Nanobody substitutions against a DUF6434 domain-containing protein

The starting design is a 124-residue nanobody, and modelling finds no dependable way to seat it on its target, a DUF6434 domain-containing protein from Gammaproteobacteria. Every structure and outcome here is a computational prediction, and none comes from an assay.

Target sequence: MDNVDWHKNHINDSTIITDSYKTTQNVRRYFKSKFGENFKFDRDFMNWINNATGLTMGDASEEWAKRQKSK

Starting design: QVQLVESGGGLVQAGDSLTLSCAASGRTDSILLMGWFRQHPGKEREFVASIYSYSGSTYYADSVKGRFTISRDDVKNMVYLQMNSLKPEDTAVYYCAARRQRPGARPGEYYDYWGQGTQVTVSS

The two are predicted to dock like this:
């Protein structure tokens, strides 16, 4: 698993969530590009993604989409 | 607990189109991602296309971009691969694959379930 600079690296669906993951503005831009400028983390999703090591950012975006449909 | 069954393979000529289907059954509510892989004779299985269950986001290998389209029918639990402008190089056994949704860490590239494969042969 390669290191990811969560502040600077390009983040796409294939980016693997590593142990160094942090919810940065770069991460927020990734989610906003997929879900619109009104995207905001909630506490439950933030907890989920912080425990998602080994999954991809595409997996994380899918989990977010699933949670929105359950609302 | 998930069974995948491919269909739609066959023999076609270069330039033809073909649609592959993958029927998913069993505990399909846990499926995060479905996709297609192919295996050329004597080579390792290679990625073709994938689609996420809830967002519908798609991914394609460079060798098939613009020619192949993956799509999903949520009601029928079907995934389709529309293959246009087929080339002899597309000749392979095509496999449907699915990955479960699970909490916790695991590699993002592994698939949990595989179909039996369907042969696609493209002649000149």
């Amino acid at each position: 698993m390669d290191n990811v600079d969560w502040h600077k690296n390009h983040i796409n669906d294939s980016t693997i969530i590593t142990d160094s993951y942090k919810t940065t503005q770069n991460v927020r831009r990734y989610f906003k590009s997929k879900f619109g400028e009104n995207f905001k983390f909630d506490r439950d999703f933030m907890n989920w993604i912080n425990n998602a090591t080994g999954l991809t950012m595409g997996d994380a975006s899918e989990e977010w989409a699933k949670r929105q449909k359950s609302k | 607990q998930v069974q995948l069954v491919e269909s739609g393979g066959g023999l076609v000529q270069a330039g033809d189109s073909l649609t592959l289907s993958c029927a998913a059954s069993g505990r399909t509510d846990s499926i995060l991602l479905m996709g297609w892989f192919r295996q050329h004779p004597g080579k390792e299985r290679e990625f073709v296309a994938s689609i996420y269950s809830y967002s519908g986001s798609t991914y394609y290998a460079d060798s098939v971009k613009g020619r192949f389209t993956i799509s999903r029918d949520d009601v029928k639990n079907m995934v389709y691969l529309q293959m246009n402008s087929l080339k002899p190089e597309d000749t392979a056994v095509y496999y449907c694959a699915a990955r479960r949704q699970r909490p916790g860490a695991r590699p993002g590239e592994y698939y949990d379930y595989w179909g039996q494969g369907t042969q696609v042969t493209v002649s000149s």

Residues are numbered sequentially along each chain, without an antibody numbering scheme. Each mutant is made from, and compared with, the best design so far, called the working design.

The first mutant changes L to N at position 32, in the binder's CDR1. With no settled starting pose, the leucine has no contacts to describe. The predicted effect on binding is strongly favorable. N32 hydrogen bonds to target D59 and rests against target E62, both in a helix. An amide can donate a hydrogen bond to a carboxylate, which leucine cannot, and that probably helps the binder settle on this acidic patch. N32 is carried forward in the working design.

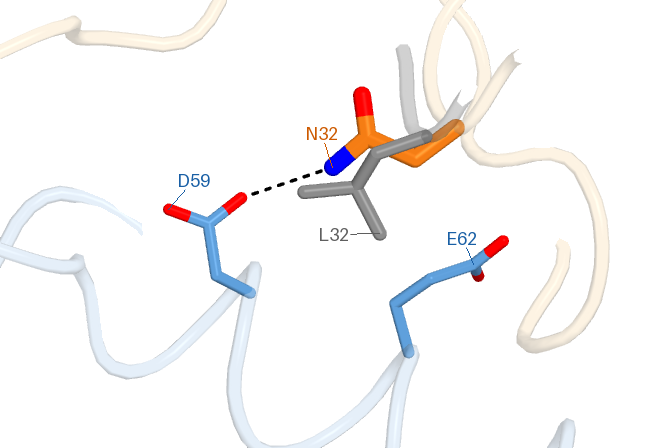
L to N at position 32 beside target D59 and E62, with the old side chain gray, the new one orange and target residues blue. Here and below, any dashes link polar atoms that lie close in one sampled model; the text counts only contacts that most of the models share.

The next substitution is Y to R at position 54, in CDR2. The tyrosine lies along target E62, A65, K66 and K69, and its backbone hydrogen bonds to E62. The binder bearing R54 is predicted to engage the target far less tightly than the working design does. It has no reliable pose. A flat ring probably suits the surface formed by the alanine and the lysine stems, while arginine would bring positive charge toward two lysines. Y54 stays.

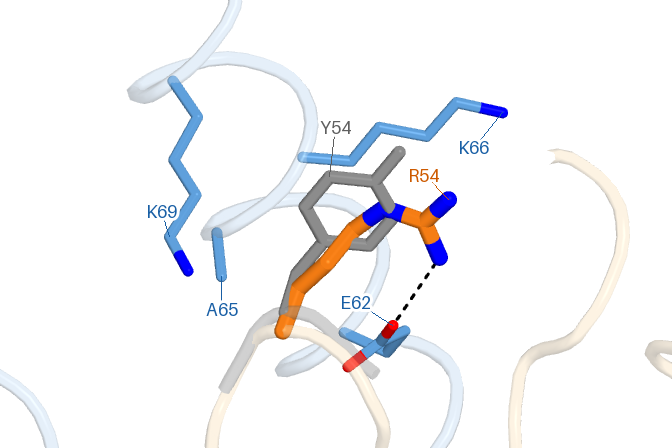
Y to R at position 54, with target E62, A65, K66 and K69.

In CDR3, P goes to A at position 103, where the proline sits against L55 in a target loop. The sequence containing A103 binds with about the same modelled tightness. Alanine only grazes target G54 and L55, which suggests that the proline's packing contributes little. The working design is unchanged.

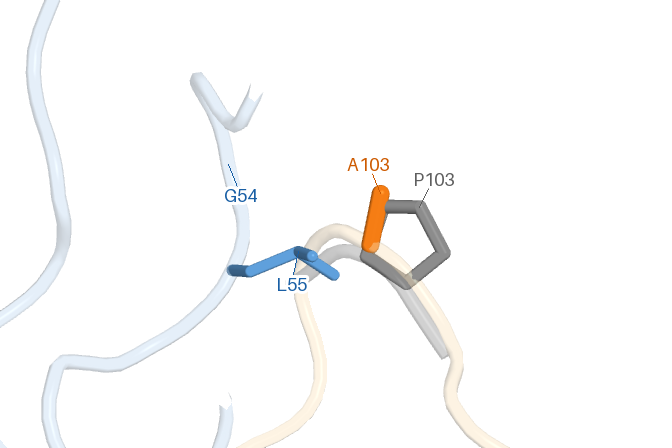
P to A at position 103, with target G54 and L55.

Three CDR2 substitutions come together: Y to F at position 52, Y to Q at position 54 and Y to K at position 59. Binder Y52 hydrogen bonds to target T56 and D59, including the D59 backbone, and packs against G58, D59 and E62. Binder Y54 covers the helix from E62 to K69, and binder Y59 just brushes target S14. The combination is predicted to weaken binding greatly, and no pose is dependable. Losing the hydroxyl at 52 and the ring at 54 are both plausible causes, but the three effects cannot be separated. None is kept.

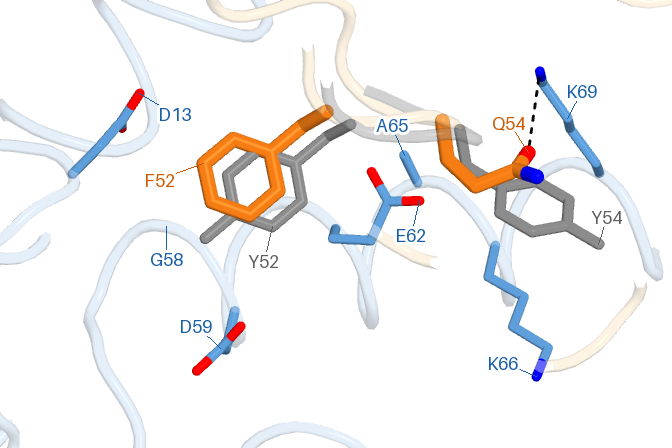
Y to Q at position 54 and Y to F at position 52, with target D13, G58, D59, E62, A65, K66 and K69.

Position 103 now changes from P to S, again replacing the ring that rests on target L55. This mutant's computed affinity seems about the same as the working design's. Serine makes only glancing contact with target T53, G54 and L55. A small polar residue apparently serves as well as a small nonpolar one, and proline remains.

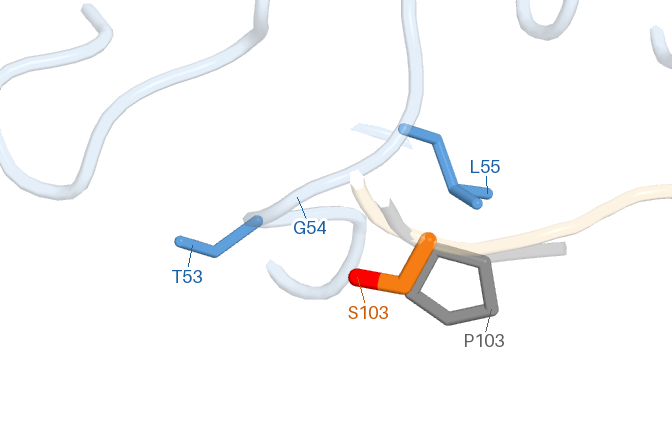
P to S at position 103, with target T53, G54 and L55.

Another CDR2 mutant combines Y to R at position 52, Y to F at position 54 and S to I at position 57. Binder Y52 hydrogen bonds to target T56 and D59, Y54 lies along the helix, and S57 hydrogen bonds to target K34. With these substitutions, affinity is expected to decrease. R52 forms a salt bridge with target D59 and packs against E62, while binder N32 loses its bond to D59. F54 keeps the tyrosine's contacts except the one with target K69. I57 rests against target D13 and offers K34 no hydrogen bond. Any of these losses could outweigh the new salt bridge, and the set is dropped.

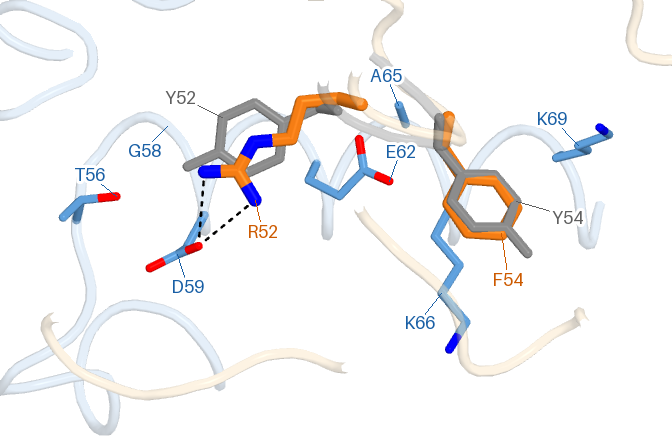
Y to F at position 54 and Y to R at position 52, with target T56, G58, D59, E62, A65, K66 and K69.

Next is R to W at position 106, in CDR3, where the arginine lightly touches target T56. The computed effect on binding is unfavorable. Tryptophan finds no lasting contact with the target, and binder P103 comes away from target L55. The bulky ring may shift the loop, although such small contact changes do not fully explain the result. R106 is retained.

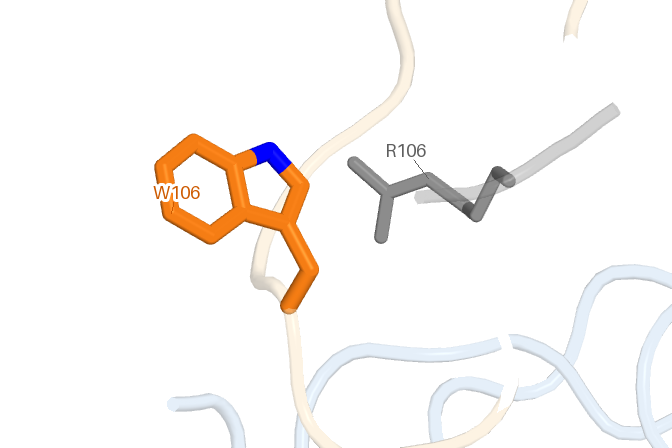
R to W at position 106, with the old binder laid onto the new pose and no target residue close enough to draw.

The following mutant carries Y to R at position 54, S to D at position 57 and R to S at position 99. Binder Y54 packs along the helix, S57 hydrogen bonds to target K34, and R99, in CDR3, forms a salt bridge with target D59. This binder is modelled to hold the target much less tightly than the working design does. Its placement is uncertain. R54 alone has already produced a loss of this size, so the mutant says little about the other two substitutions. All three are set aside.

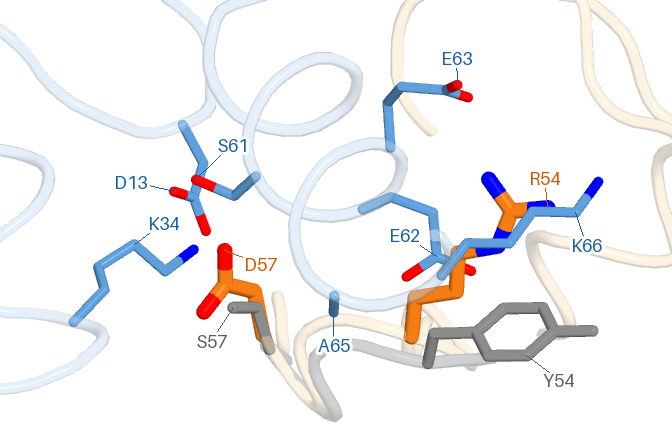
Y to R at position 54 and S to D at position 57, laid onto the earlier pose with target D13, K34, S61, E62, E63, A65 and K66.

Y to M at position 54 is then joined by P to L at position 103 and G to R at position 104. Besides the tyrosine's helix contacts and the proline's contact with target L55, this involves a backbone-to-backbone hydrogen bond between binder G104 and target G54. The resulting sequence binds far more loosely in the prediction, with no settled pose. Methionine may be a poor stand-in for a flat ring, or the CDR3 turn may need glycine's flexibility. Neither idea is tested alone here, and the working design stands.

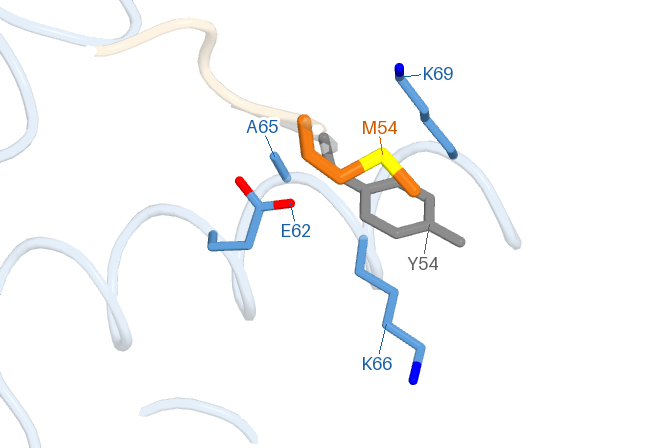
Y to M at position 54, with target E62, A65, K66 and K69.

Y to R at position 52 now appears by itself, replacing the tyrosine that hydrogen bonds to target T56 and D59 and packs against G58, D59 and E62. It is predicted to strengthen binding. R52 makes a salt bridge with target D59 and lies against E62. Binder D29 gains a backbone hydrogen bond to target K66, while N32 gives up its bond to D59. A long, positive side chain probably fits these two acids better than tyrosine does. This also suggests that the earlier loss with R52 comes from F54, I57 or both. R52 joins N32 in the working design.

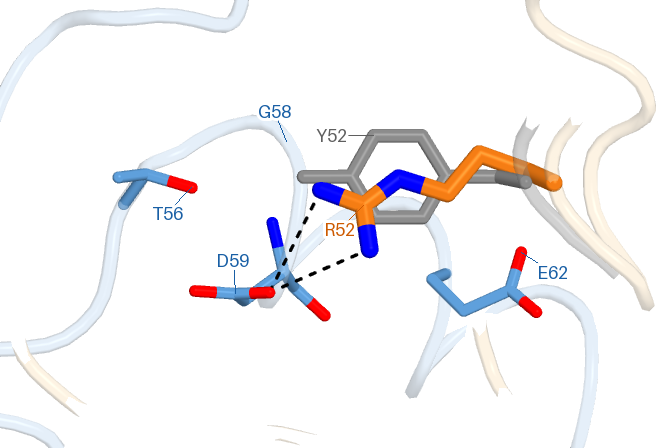
Y to R at position 52, with target T56, G58, D59 and E62.

In CDR3, E goes to I at position 109, where the glutamate has no persistent target contact. The mutant's modelled affinity appears far lower than the working design's. I109 packs against target T56, and new backbone hydrogen bonds link binder Y54 to target K69 and binder G108 to target G54. However, binder S55 leaves target F35, S57 loses its bond to K34, and D29 loses its bond to K66. The new CDR3 contacts seem to shift the binder at the expense of its CDR2 hold. E109 stays.

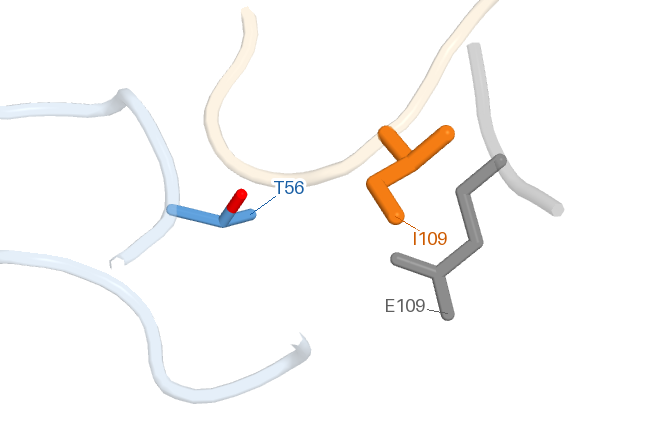
E to I at position 109 beside target T56, with the old binder laid onto the new pose.

The next mutant has S to T at position 55, S to D at position 57 and Q to L at position 101. Binder S55 touches target F35 and hydrogen bonds to E62 through both backbone and side chain. S57 hydrogen bonds to target K34, and Q101 rests on target L55. With all three substitutions, predicted affinity increases. T55 preserves the serine's contacts and adds packing against target S61. D57 forms a salt bridge with K34, despite sitting near the like charge of target D13. L101 packs against target L55 and D59, and binder P103 now also touches target G54. Fuller packing and the charge pair could each help, so the credit is shared. All three enter the working design.

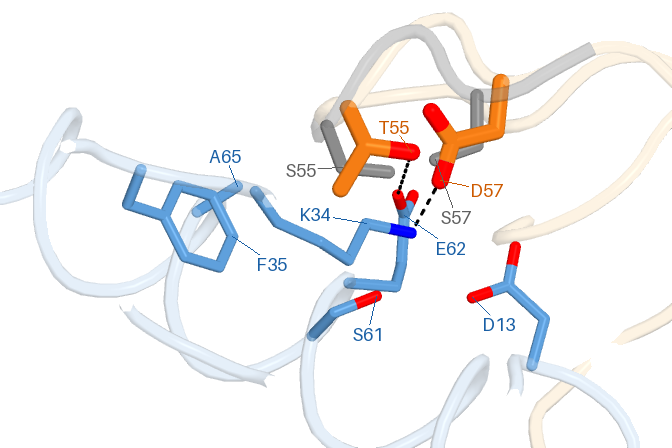
S to T at position 55 and S to D at position 57, with target D13, K34, F35, S61, E62 and A65.

D to F at position 29, R to K at position 52 and G to S at position 104 are tried together. Binder D29, in CDR1, now only skims target K66. R52 pairs with target D59 and packs against G58 and E62, while G104 bonds to the backbone of target G54. The predicted effect is strongly unfavorable, and the pose becomes unreliable. Lysine keeps the charge but lacks arginine's broad hydrogen-bonding head, which may matter, though either of the other substitutions could be responsible. None is adopted.

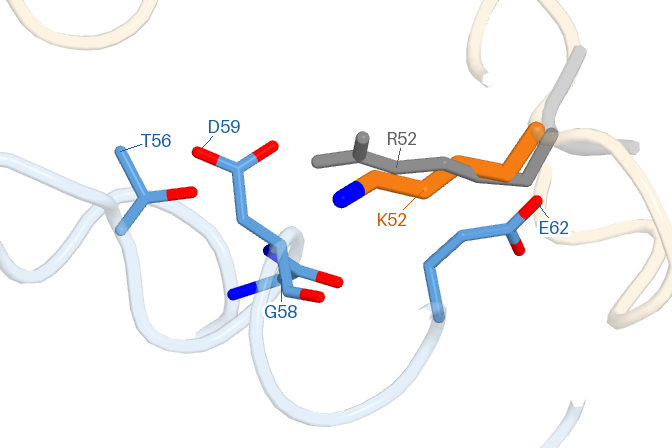
R to K at position 52, laid onto the earlier pose with target T56, G58, D59 and E62.

A single substitution, D to N at position 57, replaces the aspartate that pairs with target K34 and lies near target D13. The binder bearing N57 is computed to engage the target far less tightly than the working design does. Asparagine hardly reaches either residue, and binder T55 loses its packing against target S61. Since the two side chains are nearly the same shape, the charge is the likely difference: attraction to K34 appears to outweigh repulsion from D13. D57 is kept.

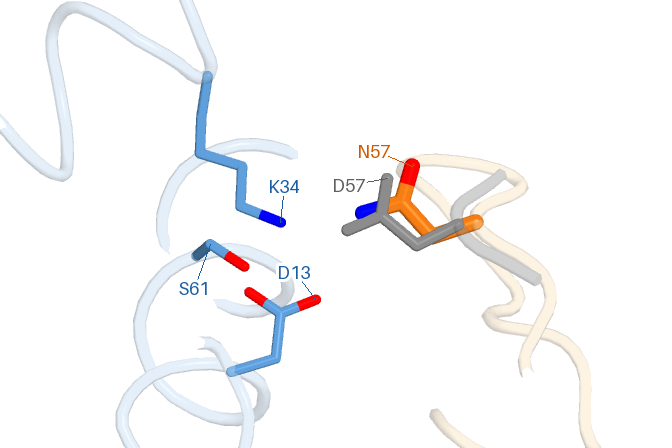
D to N at position 57, with target D13, K34 and S61.

Position 52 then changes from R to N, replacing the side chain that bridges to target D59 and lies over G58 and E62. The sequence containing N52 is expected to bind much more loosely. No trustworthy pose emerges. Asparagine is short and neutral, so it probably supplies neither the arginine's charge pair nor the reach of the original tyrosine. R52 remains.

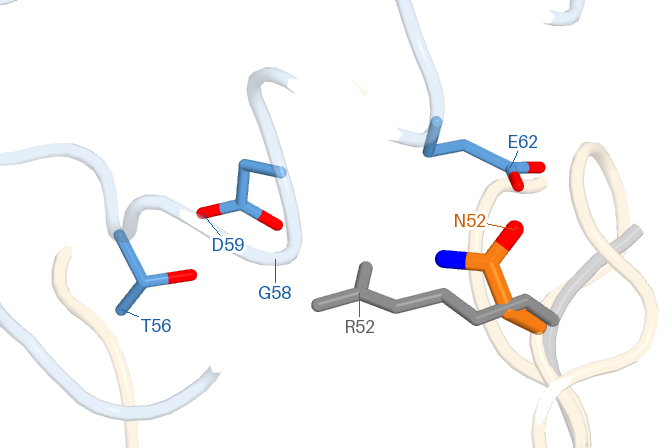
R to N at position 52, laid onto the earlier pose with target T56, G58, D59 and E62.

E to I at position 109 returns, now alongside T55, D57 and L101, with the glutamate still making no steady target contact. It is predicted to leave binding about unchanged. I109 again packs against target T56. Binder L101 gains contact with target E63 and P107 with target I16, and the hold on target G54 passes from binder P103 and G104 to G108. This time the CDR2 contacts survive, perhaps because T55 and D57 anchor that loop more firmly. The same substitution can thus fare differently on different backgrounds. The working design keeps E109.

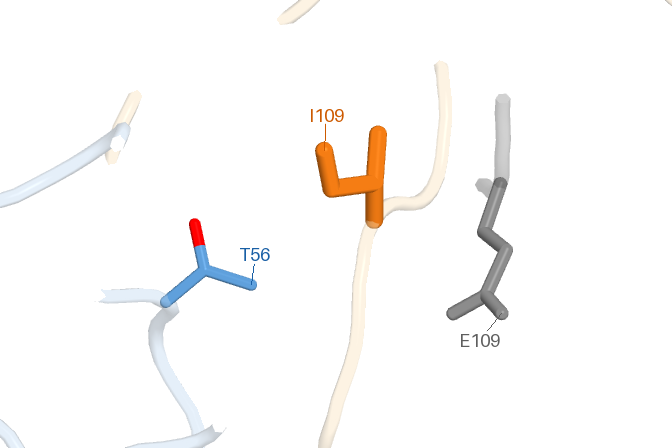
E to I at position 109 in the design carrying T55, D57 and L101, beside target T56, with the old binder laid onto the new pose.

P to L at position 103 is tried alone, replacing the proline that rests against target G54 and L55. Predicted affinity seems about equal to the working design's. L103 reaches target W48 and A52, and binder L101 also meets W48. In exchange, binder G104 loses its backbone bond to target G54, and R52 comes off target G58. The new hydrophobic contacts probably just offset those losses, and proline stays.

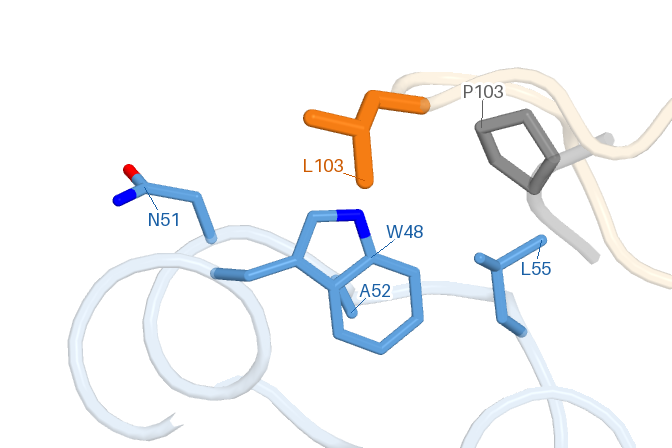
P to L at position 103, with target W48, N51, A52 and L55 and the old binder laid onto the new pose.

The best design overall carries N32, R52, T55, D57 and L101. It is predicted to bind far better than the starting design, and its modelled interface is moderately confident.

Final design: QVQLVESGGGLVQAGDSLTLSCAASGRTDSINLMGWFRQHPGKEREFVASIRSYTGDTYYADSVKGRFTISRDDVKNMVYLQMNSLKPEDTAVYYCAARRLRPGARPGEYYDYWGQGTQVTVSS

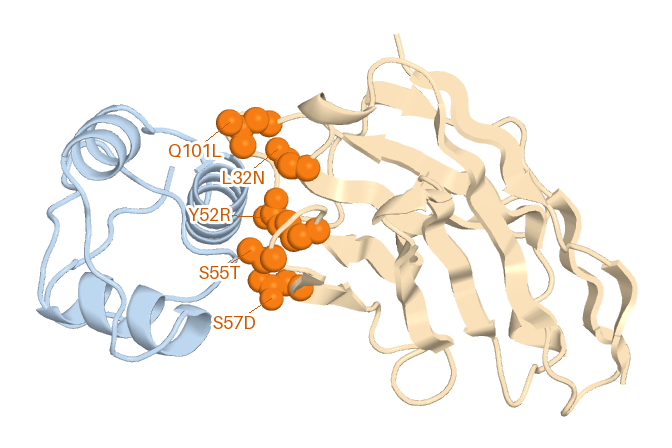
The whole final complex, with the target pale blue, the binder pale orange and the side chains that differ from the start as orange spheres.

The predictions favor a binder whose CDR2 follows the target helix from G58 to K69 and matches the charges around it. Target D59 takes salt bridges from binder R52 and R99, and arginine does better at 52 than tyrosine or asparagine. Target E62 accepts hydrogen bonds from the backbone of binder residues 53 to 55 and from the hydroxyl of T55, which also packs against target F35 and S61. The helix surface at A65, K66 and K69 suits tyrosine at binder position 54. Every mutant replacing it fares worse, though only arginine is tested alone. Target K34 favors an acid at binder position 57, even with target D13 nearby and in contact with binder Y59. At binder position 32, asparagine is strongly favored over leucine, although its early hydrogen bond does not persist.

CDR3 covers the target's loops, with binder L101 and P103 on target L55, G104 bonded to target G54, and R106 reaching target S14 and I16. Position 103 tolerates alanine, serine and leucine, and extra hydrophobic contact from position 103 or 109 brings no predicted gain. The predictions argue against a short neutral residue at 52, arginine at 54, asparagine in place of the acid at 57, tryptophan at 106, and CDR3 contacts gained at the cost of the CDR2 hold.